The binder, an antibody Fv, covers a surface of helices and adjoining loops on an HTH cro/C1-type domain-containing protein. Acidic and basic side chains lie here beside a small hydrophobic patch and exposed backbone groups.

Target sequence: MAISYKPLWHLLVEREMNKEDLKGAANITSNIVSRMSKNSYVNLESLEKICLALDCRIEDVIEIHRNEVE

Starting Fv: VH: QVQLQESGPGLVKPSQTLSLTCSFSGFSEPLSEISAGWIRQPSGKGLEWLAYINLNGWTFYNPSLKSRLTISKDTSKNQVSLKITSVTAADTAVYFCARSYEMYFDYWGQGTLVTVSS VL: DIQMTQSTSSLSASVGDRVTITCRASQRISNKVAWYQQKPGKAVKLLIYYASSLYSGVPSRFSGSGSGTDYTLTISSLQQEDFATYFCQQFKAQPQTFGQGTKLEIK

Here is the predicted structure of the unmutated complex.
């Protein structure tokens, strides 16, 4: 998968938050959190809500991986 | 013109609850779209972040004071408030409110002095 | 908690001097540092955010630099109105923390 939400999970640790806190802080659904946990796509509105709620930039939430040999 | 104005009691006795209010005016955004924080500065000392409230009302507190702090937001009055319970002389400081943007603070009030004295 | 250390508490300089104020974080902060100016009786002003971005309305003689754990604020040609105390702040992690401040006195 090219998209990763690993930056978001690291940010939550730095903010002493869990995924339930994220849902409350950003007013997003469990389905959105579940999709991000699976590195699935979410709509831009959800990403905007997260950035505004966590007072952060988009690069703090997502990164794009290029497929390489690992 | 953008302005934040702190309001507080000036003098508080030990063990009482300190209540502070910050009024927001001149912002193009309503308070429901603004994140805010409280910072304090004891005389001759550095700044200490106290509390934060995001646009949706989610709160976070400095762990060193967290059991004593309550931050709240009243969007109808354009006010953010801070309460500190069980104050001691160590709580004597100038208290600032500030607008938070990306967790840094782009607008600050002028501060209000609170003295805790027996 | 991430500690921010400003090793110089007070600094004297003359109008026209180039002044550099330093701030060290106790761990890497990914350029999530802001600089503030505090003058007696006035609201604190944001100068620099994200280590090097100049906030709107701040004079161009102010600049920021650094990476990793070491960050600096530079005033390229000191003016009379620059007499103030300067603070760094990390916004990488909660709780956000400030340096102890550097008081700039103009001779």
């Amino acid at each position: 998968m090219a998209i990763s939400y690993k930056p978001l999970w690291h940010l939550l640790v730095e903010r002493e938050m869990n995924k339930e806190d994220l849902k409350g802080a950003a007013n997003i659904t469990s389905n959105i959190v579940s999709r991000m946990s699976k590195n699935s796509y979410v709509n831009l509105e959800s990403l905007e809500k997260i950035c505004l709620a966590l007072d952060c930039r988009i690069e703090d939430v997502i990164e794009i991986h290029r497929n390489e040999v690992e | 013109q953008v302005q934040l104005q702190e309001s507080g009691p000036g003098l508080v006795k030990p063990s009482q609850t300190l209540s502070l209010t910050c009024s927001f005016s001149g912002f193009s955004e309503p308070l429901s779209e603004i994140s805010a924080g409280w910072i304090r500065q004891p005389s001759g000392k550095g700044l200490e972040w106290l509390a934060y409230i995001n646009l949706n009302g989610w709160t976070f507190y400095n762990p060193s004071l967290k059991s004593r702090l309550t931050i709240s937001k009243d969007t109808s009055k354009n006010q953010v408030s801070l309460k500190i319970t069980s104050v001691t002389a160590a709580d004597t400081a100038v208290y600032f409110c500030a607008r938070s943007y990306e967790m840094y603070f782009d607008y600050w009030g002028q501060g209000t002095l609170v003295t805790v004295s027996s | 908690d991430i500690q921010m250390t400003q090793s110089t508490s007070s600094l004297s300089a003359s109008v026209g001097d180039r002044v550099t104020i330093t701030c060290r974080a106790s761990q890497r902060i990914s350029n999530k540092v802001a600089w503030y100016q505090q003058k007696p009786g006035k609201a604190v002003k944001l100068l620099i955010y994200y280590a090097s971005s100049l906030y709107s309305g701040v004079p161009s003689r102010f600049s920021g630099s650094g990476s990793g754990t070491d960050y600096t604020l530079t005033i390229s040609s000191l003016q009379q109105e620059d007499f103030a105390t300067y603070f760094c702040q990390q916004f990488k992690a909660q709780p956000q923390t400030f340096g102890q401040g550097t008081k700039l006195e103009i001779k």

All structures and binding effects described here are computational estimates, and none has been tested by experiment. Binder residues are marked HC (heavy chain) or LC (light chain), unmarked residues belong to the target, and numbering is sequential along each chain. Each step is compared with the parent sequence, the best design up to that point.

Step 1, HC Phe60Gln, comes out ahead in the prediction. The phenylalanine in CDR-H2 rests against Glu16, whereas the glutamine hydrogen-bonds to the backbone of Arg15. An amide plausibly suits this polar stretch better than a hydrophobic ring. The replacement is carried forward.

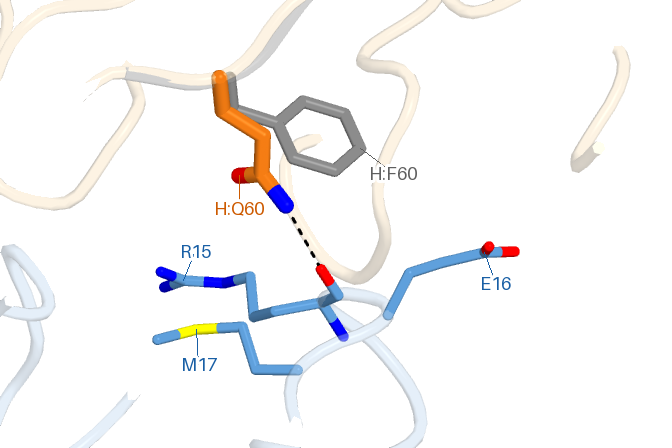
HC Phe60Gln beside Arg15, Glu16 and Met17, with the old side chain in gray, the new one in orange and target residues in blue. Here and below, any dashes link polar atoms that lie close in one sampled model; the description keeps to bonds found in a majority of the models.

In step 2, HC Met103Tyr gives a large predicted gain. Both side chains lie against Arg15 and Asp55, but with tyrosine this CDR-H3 position adds a main-chain hydrogen bond to the Asp55 backbone. HC Tyr52 also gains a hydrogen bond to Asp55, so the benefit may come from better seating of the loops around that aspartate. This variant becomes the parent sequence.

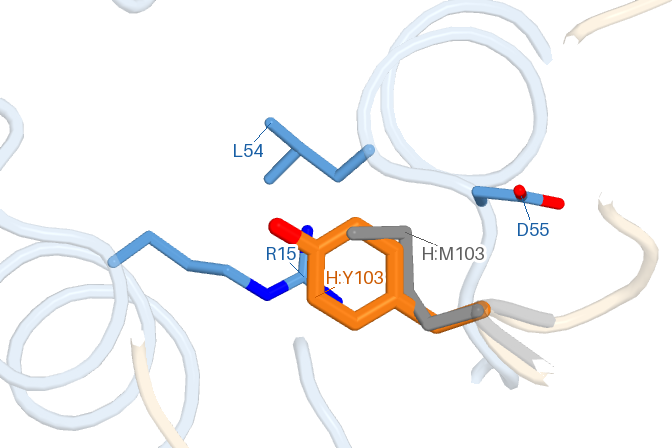
HC Met103Tyr with target Arg15, Leu54 and Asp55.

Step 3, HC Ser35Thr/Glu102Gln/Tyr103Gln, yields a poorer predicted binder and is not kept. The salt bridge from HC Glu102 to Arg57 becomes a neutral hydrogen bond, and HC Tyr52 loses its bond to Asp55. Either loss could contribute. HC Gln103 preserves the tyrosine's contacts, while HC Thr35 only grazes the target.

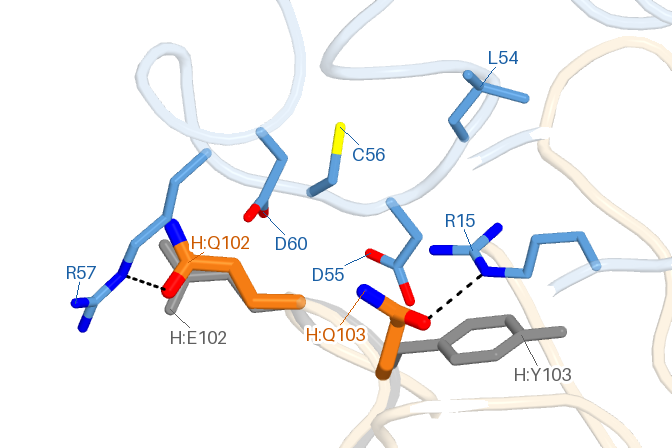
HC Glu102Gln/Tyr103Gln near target Arg15, Asp55 and Arg57.

In step 4, LC Val33Leu leaves the prediction essentially unchanged. Neither side chain at this CDR-L1 position makes a lasting contact with the target, and the parent sequence retains valine.

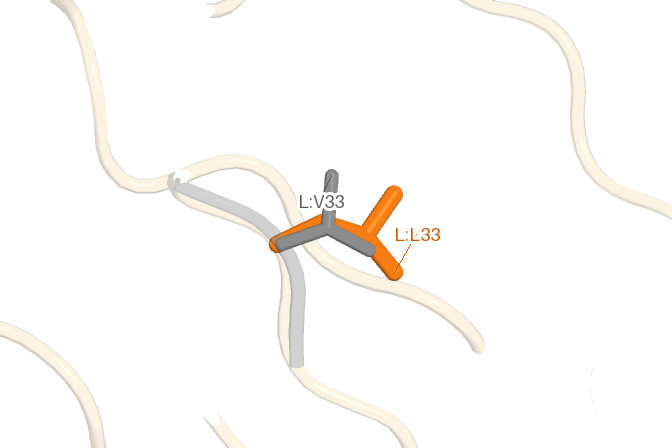
LC Val33Leu, with no target residue close enough to be drawn.

Step 5 combines HC Ser100Lys/Tyr103Asp with LC Lys92Val and is strongly disfavored by the calculation. No reliable complex emerges, so the new contacts are unknown. In the parent sequence, which is retained, HC Ser100 hydrogen-bonds to Asp55 and LC Lys92 pairs with Glu14. Removing these side chains while placing an acid near Asp55 may account for the loss.

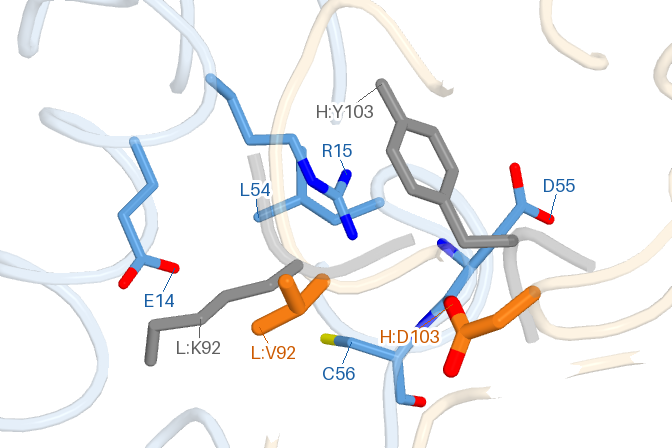
HC Tyr103Asp and LC Lys92Val with target Glu14, Arg15 and Asp55.

Step 6 combines HC Glu33Arg/Thr59Pro with LC Gln94Tyr, and predicted affinity is higher. LC Tyr94 in CDR-L3 keeps the main-chain bond to Glu14 and extends its packing from Arg15 to Glu16. HC Arg33 in CDR-H1 brushes Glu48 and Leu52, perhaps offering a more suitable charge than the glutamate, which had no stable contact. HC position 59 stays clear of the target, while HC Tyr52 and HC Asn54 settle against Asp55 and Ala53, respectively. No single replacement can be credited, and all three are carried forward.

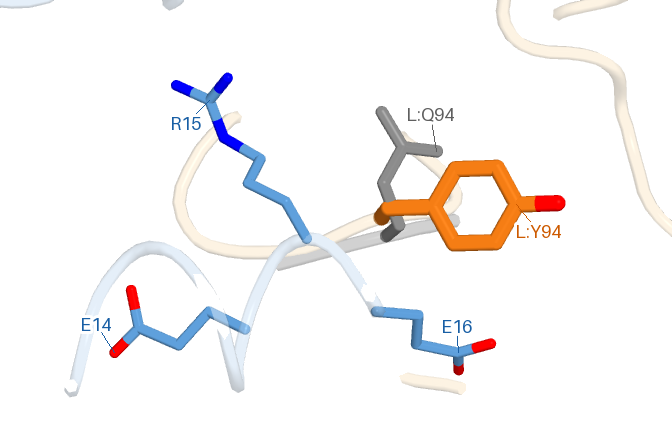
LC Gln94Tyr with target Glu14, Arg15 and Glu16.

In step 7, HC Tyr103Gln alone comes out about level in the prediction. The glutamine lies against Arg15 and Asp55 and hydrogen-bonds to the Leu54 backbone. Some packing shifts elsewhere, but the hydrogen bond from HC Tyr52 to Asp55 survives. An aromatic ring thus appears dispensable at HC position 103, although the parent sequence keeps it.

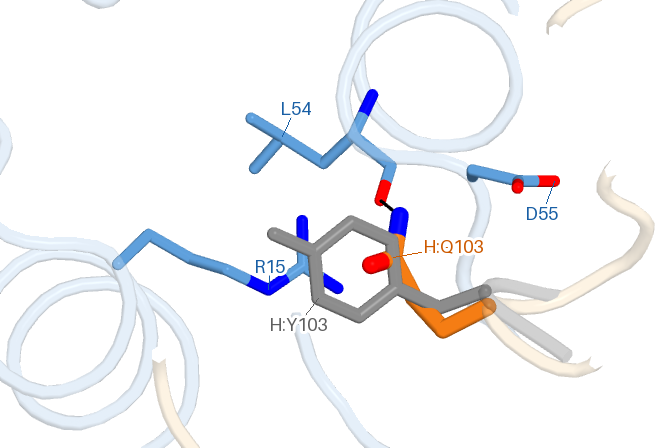
HC Tyr103Gln beside target Arg15, Leu54 and Asp55.

Step 8, HC Glu102Gln/Tyr103Gln with LC Tyr94Ser, comes out behind in the prediction and is set aside. HC Gln102 again offers Arg57 a hydrogen bond in place of a salt bridge, and LC Ser94 does not reach Glu16. Since HC Tyr103Gln is tolerated alone, the missing charge pair is a plausible cause shared with step 3.

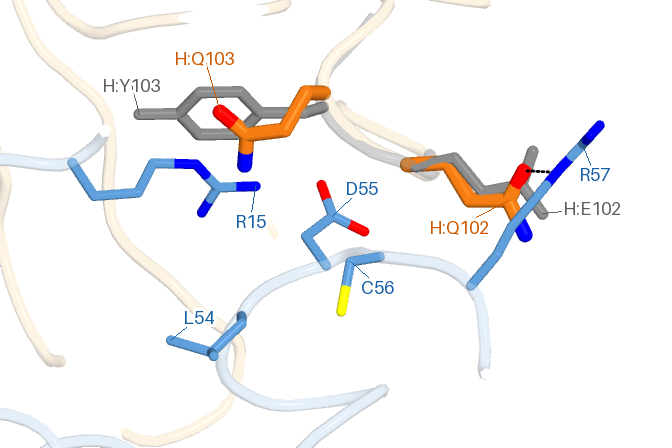
HC Glu102Gln/Tyr103Gln with target Arg15, Asp55 and Arg57.

In step 9, HC Tyr103Asp gives a large predicted loss. The aspartate forms a salt bridge with Arg15 but also brings negative charge close to Asp55, and HC Tyr52 loses both its hydrogen bond and its packing there. Repulsion and the disturbance around Asp55 appear to outweigh the new charge pair. Tyrosine stays.

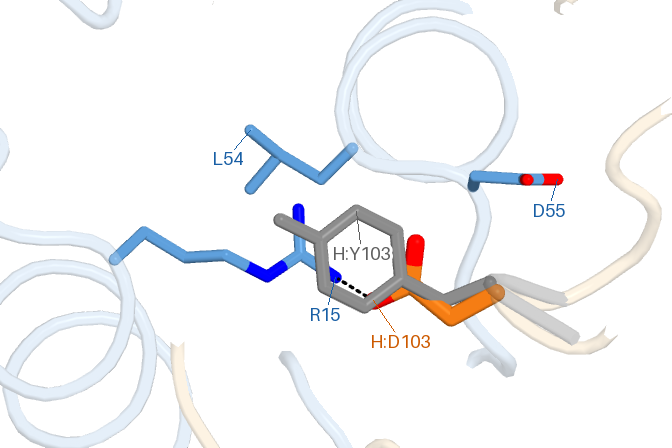
HC Tyr103Asp near target Arg15, Leu54 and Asp55.

Step 10, HC Asn54Pro, produces a much poorer predicted binder and is dropped. The CDR-H2 asparagine hydrogen-bonds to the backbone of Ala25 and Ala53, whereas the proline variant cannot be placed on the target with confidence. Proline has no hydrogen-bond donor and restricts the main chain, so it may both remove an anchor and distort the loop.

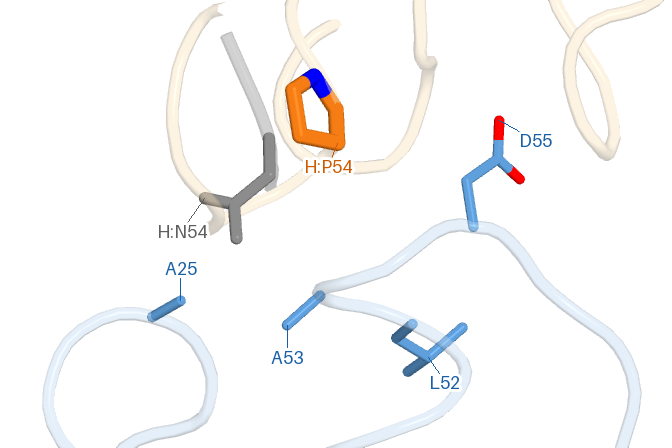
HC Asn54Pro with target Ala25, Leu52, Ala53 and Asp55.

Step 11 joins HC Asn54Ile/Tyr103Glu to LC Lys92Ser, and predicted affinity is far lower. HC Ile54 touches Leu54 but cannot reproduce the asparagine's hydrogen bonds. HC Glu103 pairs with Arg15 while giving up the main-chain bonds to Asp55, and LC Ser92 loses hold of Glu14. The bond from HC Ser100 to Asp55 also disappears. With losses so widespread, the cause cannot be narrowed, and the parent sequence stands.

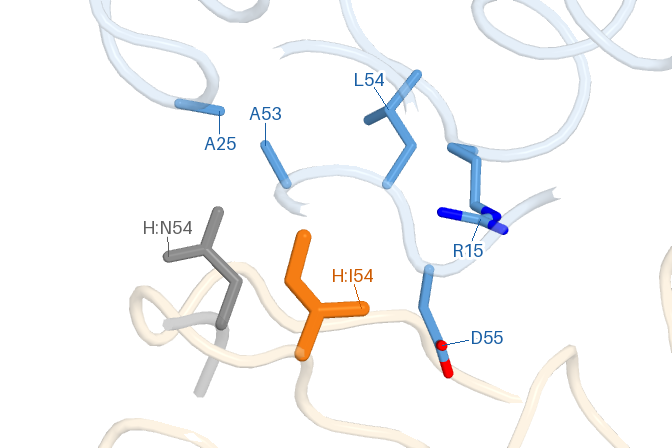
HC Asn54Ile among target Ala25, Ala53 and Leu54.

In step 12, HC Asn54Ile/Gln60Tyr with LC Lys92Tyr falls far behind in the prediction and is discarded. The model gives no dependable binding arrangement. HC Gln60 only skims Arg15 in the current parent sequence, so removal of the HC Asn54 amide and the LC Lys92 charge seems the likelier explanation.

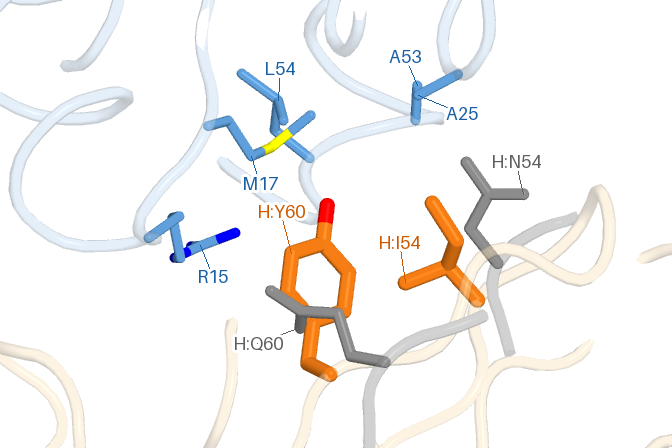
HC Asn54Ile/Gln60Tyr with target Arg15, Met17, Ala25 and Ala53.

Step 13, HC Leu55Val with LC Lys92Glu/Tyr94Arg, is heavily disfavored by the calculation and is not adopted. Its bound geometry is uncertain, leaving only the old contacts as a guide. LC Glu92 would face Glu14 with a like charge, LC Arg94 would adjoin Arg15, and the shorter HC Val55 might cover Leu52 and Ala53 less well.

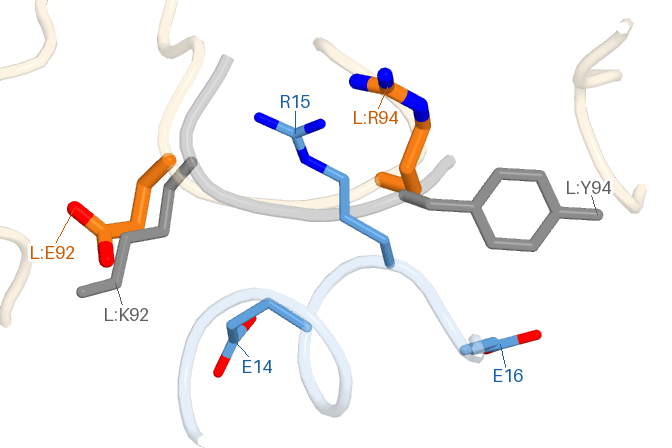
LC Lys92Glu/Tyr94Arg near target Glu14, Arg15 and Glu16.

In step 14, LC Tyr94Ser leaves predicted affinity about the same, and the parent sequence is unchanged. Serine loses the packing on Glu16 but keeps the main-chain bond to Glu14 and the contact with Arg15. The ring therefore seems to add little, which also points further toward HC Glu102Gln as the liability in step 8.

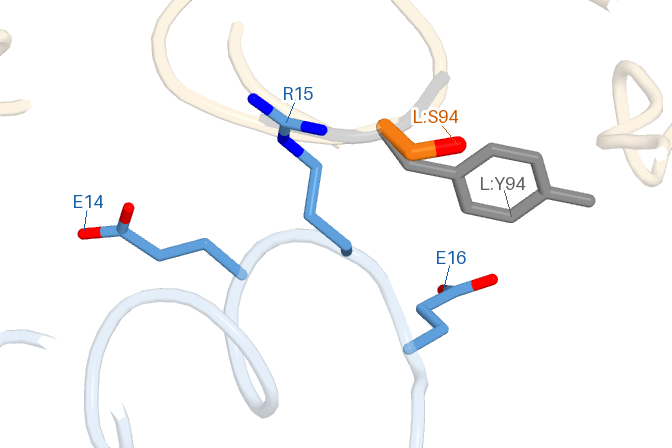
LC Tyr94Ser with target Glu14, Arg15 and Glu16.

Step 15, HC Ser35Phe/Ser100Thr with LC Tyr94Leu, brings a large predicted loss and is not kept. HC Phe35 presses against Asp55, which the serine hardly reached, while HC Thr100 and HC Tyr52 fail to hydrogen-bond to it. HC Glu102 also ends up near the like-charged Asp60. LC Leu94 retains the Glu14 and Arg15 contacts, so crowding around Asp55 is the more plausible cause.

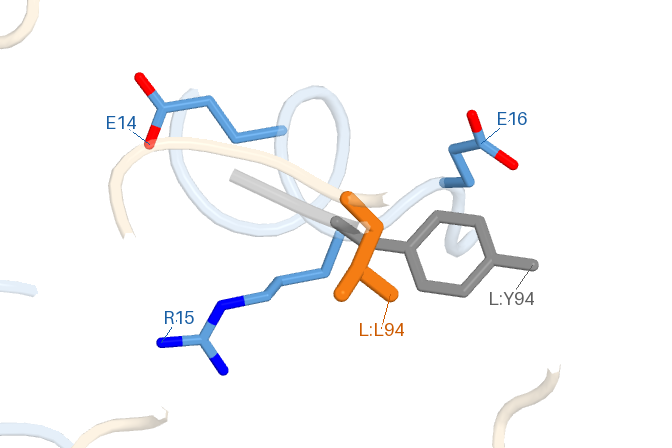
LC Tyr94Leu beside target Glu14, Arg15 and Glu16.

In step 16, HC Tyr52Ala makes a far poorer predicted binder. The CDR-H2 tyrosine both lies against Asp55 and hydrogen-bonds to it, whereas alanine has no persistent contact. This single replacement supports a central role for the tyrosine, whose bond is also lost in steps 3, 9 and 15. It remains in the parent sequence.

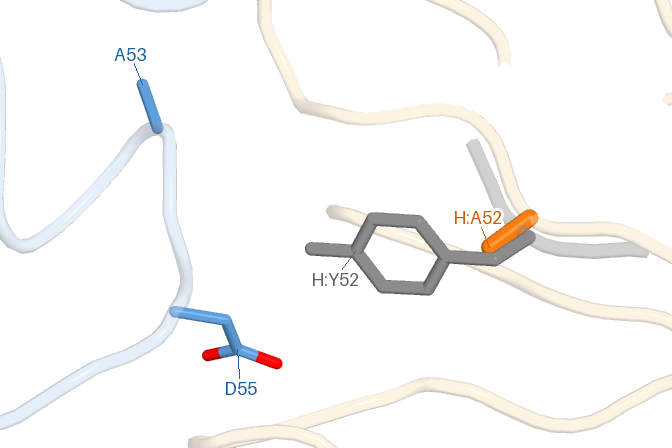
HC Tyr52Ala with target Ala53 and Asp55.

Step 17, LC Tyr94Thr, is neither favored nor disfavored by the calculation and is not carried forward. Like serine, threonine gives up Glu16 but maintains the Arg15 contact and the main-chain bond to Glu14, which needs no particular side chain.

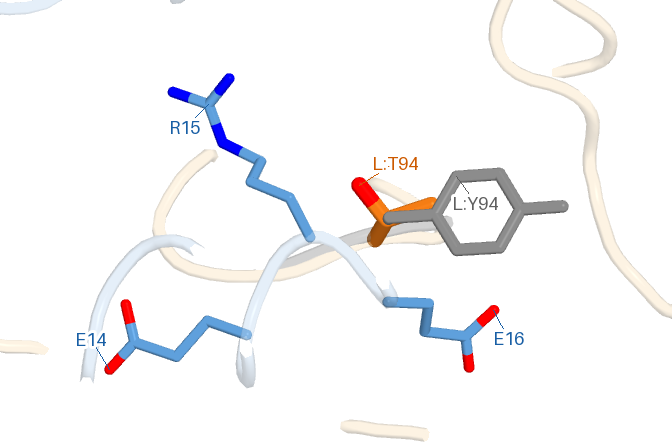
LC Tyr94Thr near target Glu14, Arg15 and Glu16.

Step 18 combines HC Asn56Leu/Glu102Arg with LC Tyr94Ala, and predicted affinity is much lower. HC Arg102 sets a positive charge beside Arg57 where a salt bridge stood, and the neighboring HC Tyr103 loses its main-chain bonds to Asp55. HC Leu56 trades a hydrogen bond to the Ala25 backbone for packing on Ala26, while LC Ala94 keeps the Glu14 and Arg15 contacts. The charge reversal probably contributes, though it is not isolated. The parent sequence stands.

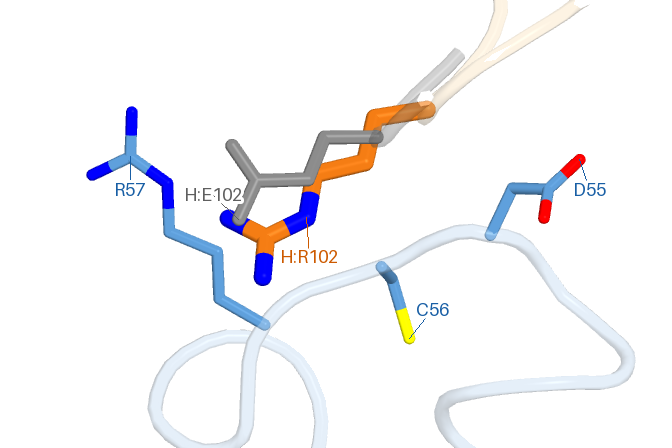
HC Glu102Arg with target Asp55, Cys56 and Arg57.

The best design overall is that of step 6, a far better predicted binder than the starting Fv. It carries HC Glu33Arg/Thr59Pro/Phe60Gln/Met103Tyr and LC Gln94Tyr.

Final Fv: VH: QVQLQESGPGLVKPSQTLSLTCSFSGFSEPLSRISAGWIRQPSGKGLEWLAYINLNGWPQYNPSLKSRLTISKDTSKNQVSLKITSVTAADTAVYFCARSYEYYFDYWGQGTLVTVSS VL: DIQMTQSTSSLSASVGDRVTITCRASQRISNKVAWYQQKPGKAVKLLIYYASSLYSGVPSRFSGSGSGTDYTLTISSLQQEDFATYFCQQFKAYPQTFGQGTKLEIK

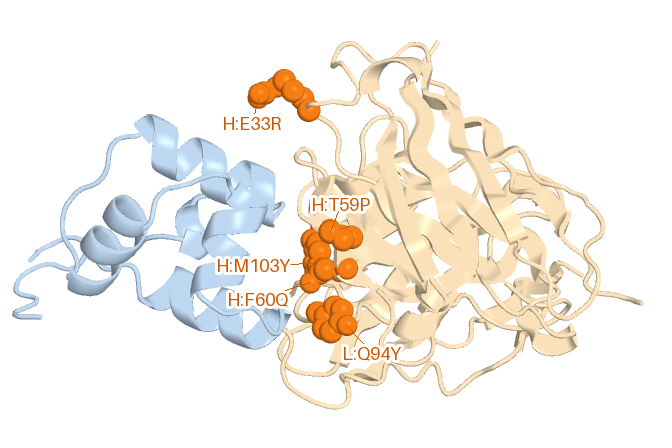
The whole final complex, with the target in pale blue, the binder in pale orange and side chains that differ from the start as orange spheres.

The predictions favor a binder that surrounds Asp55 with neutral hydrogen-bond donors: tyrosine at HC 52, serine at HC 100, and the main chain of HC 102 and HC 103. Tyrosine at HC 103 does much better than methionine, and glutamine serves about as well as tyrosine. In CDR-H2, asparagine is favored at HC 54 for bonding to the Ala25 and Ala53 backbone, and glutamine is preferred over phenylalanine at HC 60. HC Asn56 also bonds to the target backbone, while HC Leu55 and HC Trp58 cover the hydrophobic patch. The best model pairs HC Glu102 with Arg57, LC Lys92 with Glu14 and LC Lys32 with Asp60, although none of these pairs is tested alone. LC 94 appears to act mainly through its backbone and accepts tyrosine, serine or threonine. The calculations argue against an acid at HC 103, truncation of HC Tyr52 and proline at HC 54, and, less directly, against added bulk at HC 35 or HC 100 and like charges facing Arg57 or Glu14.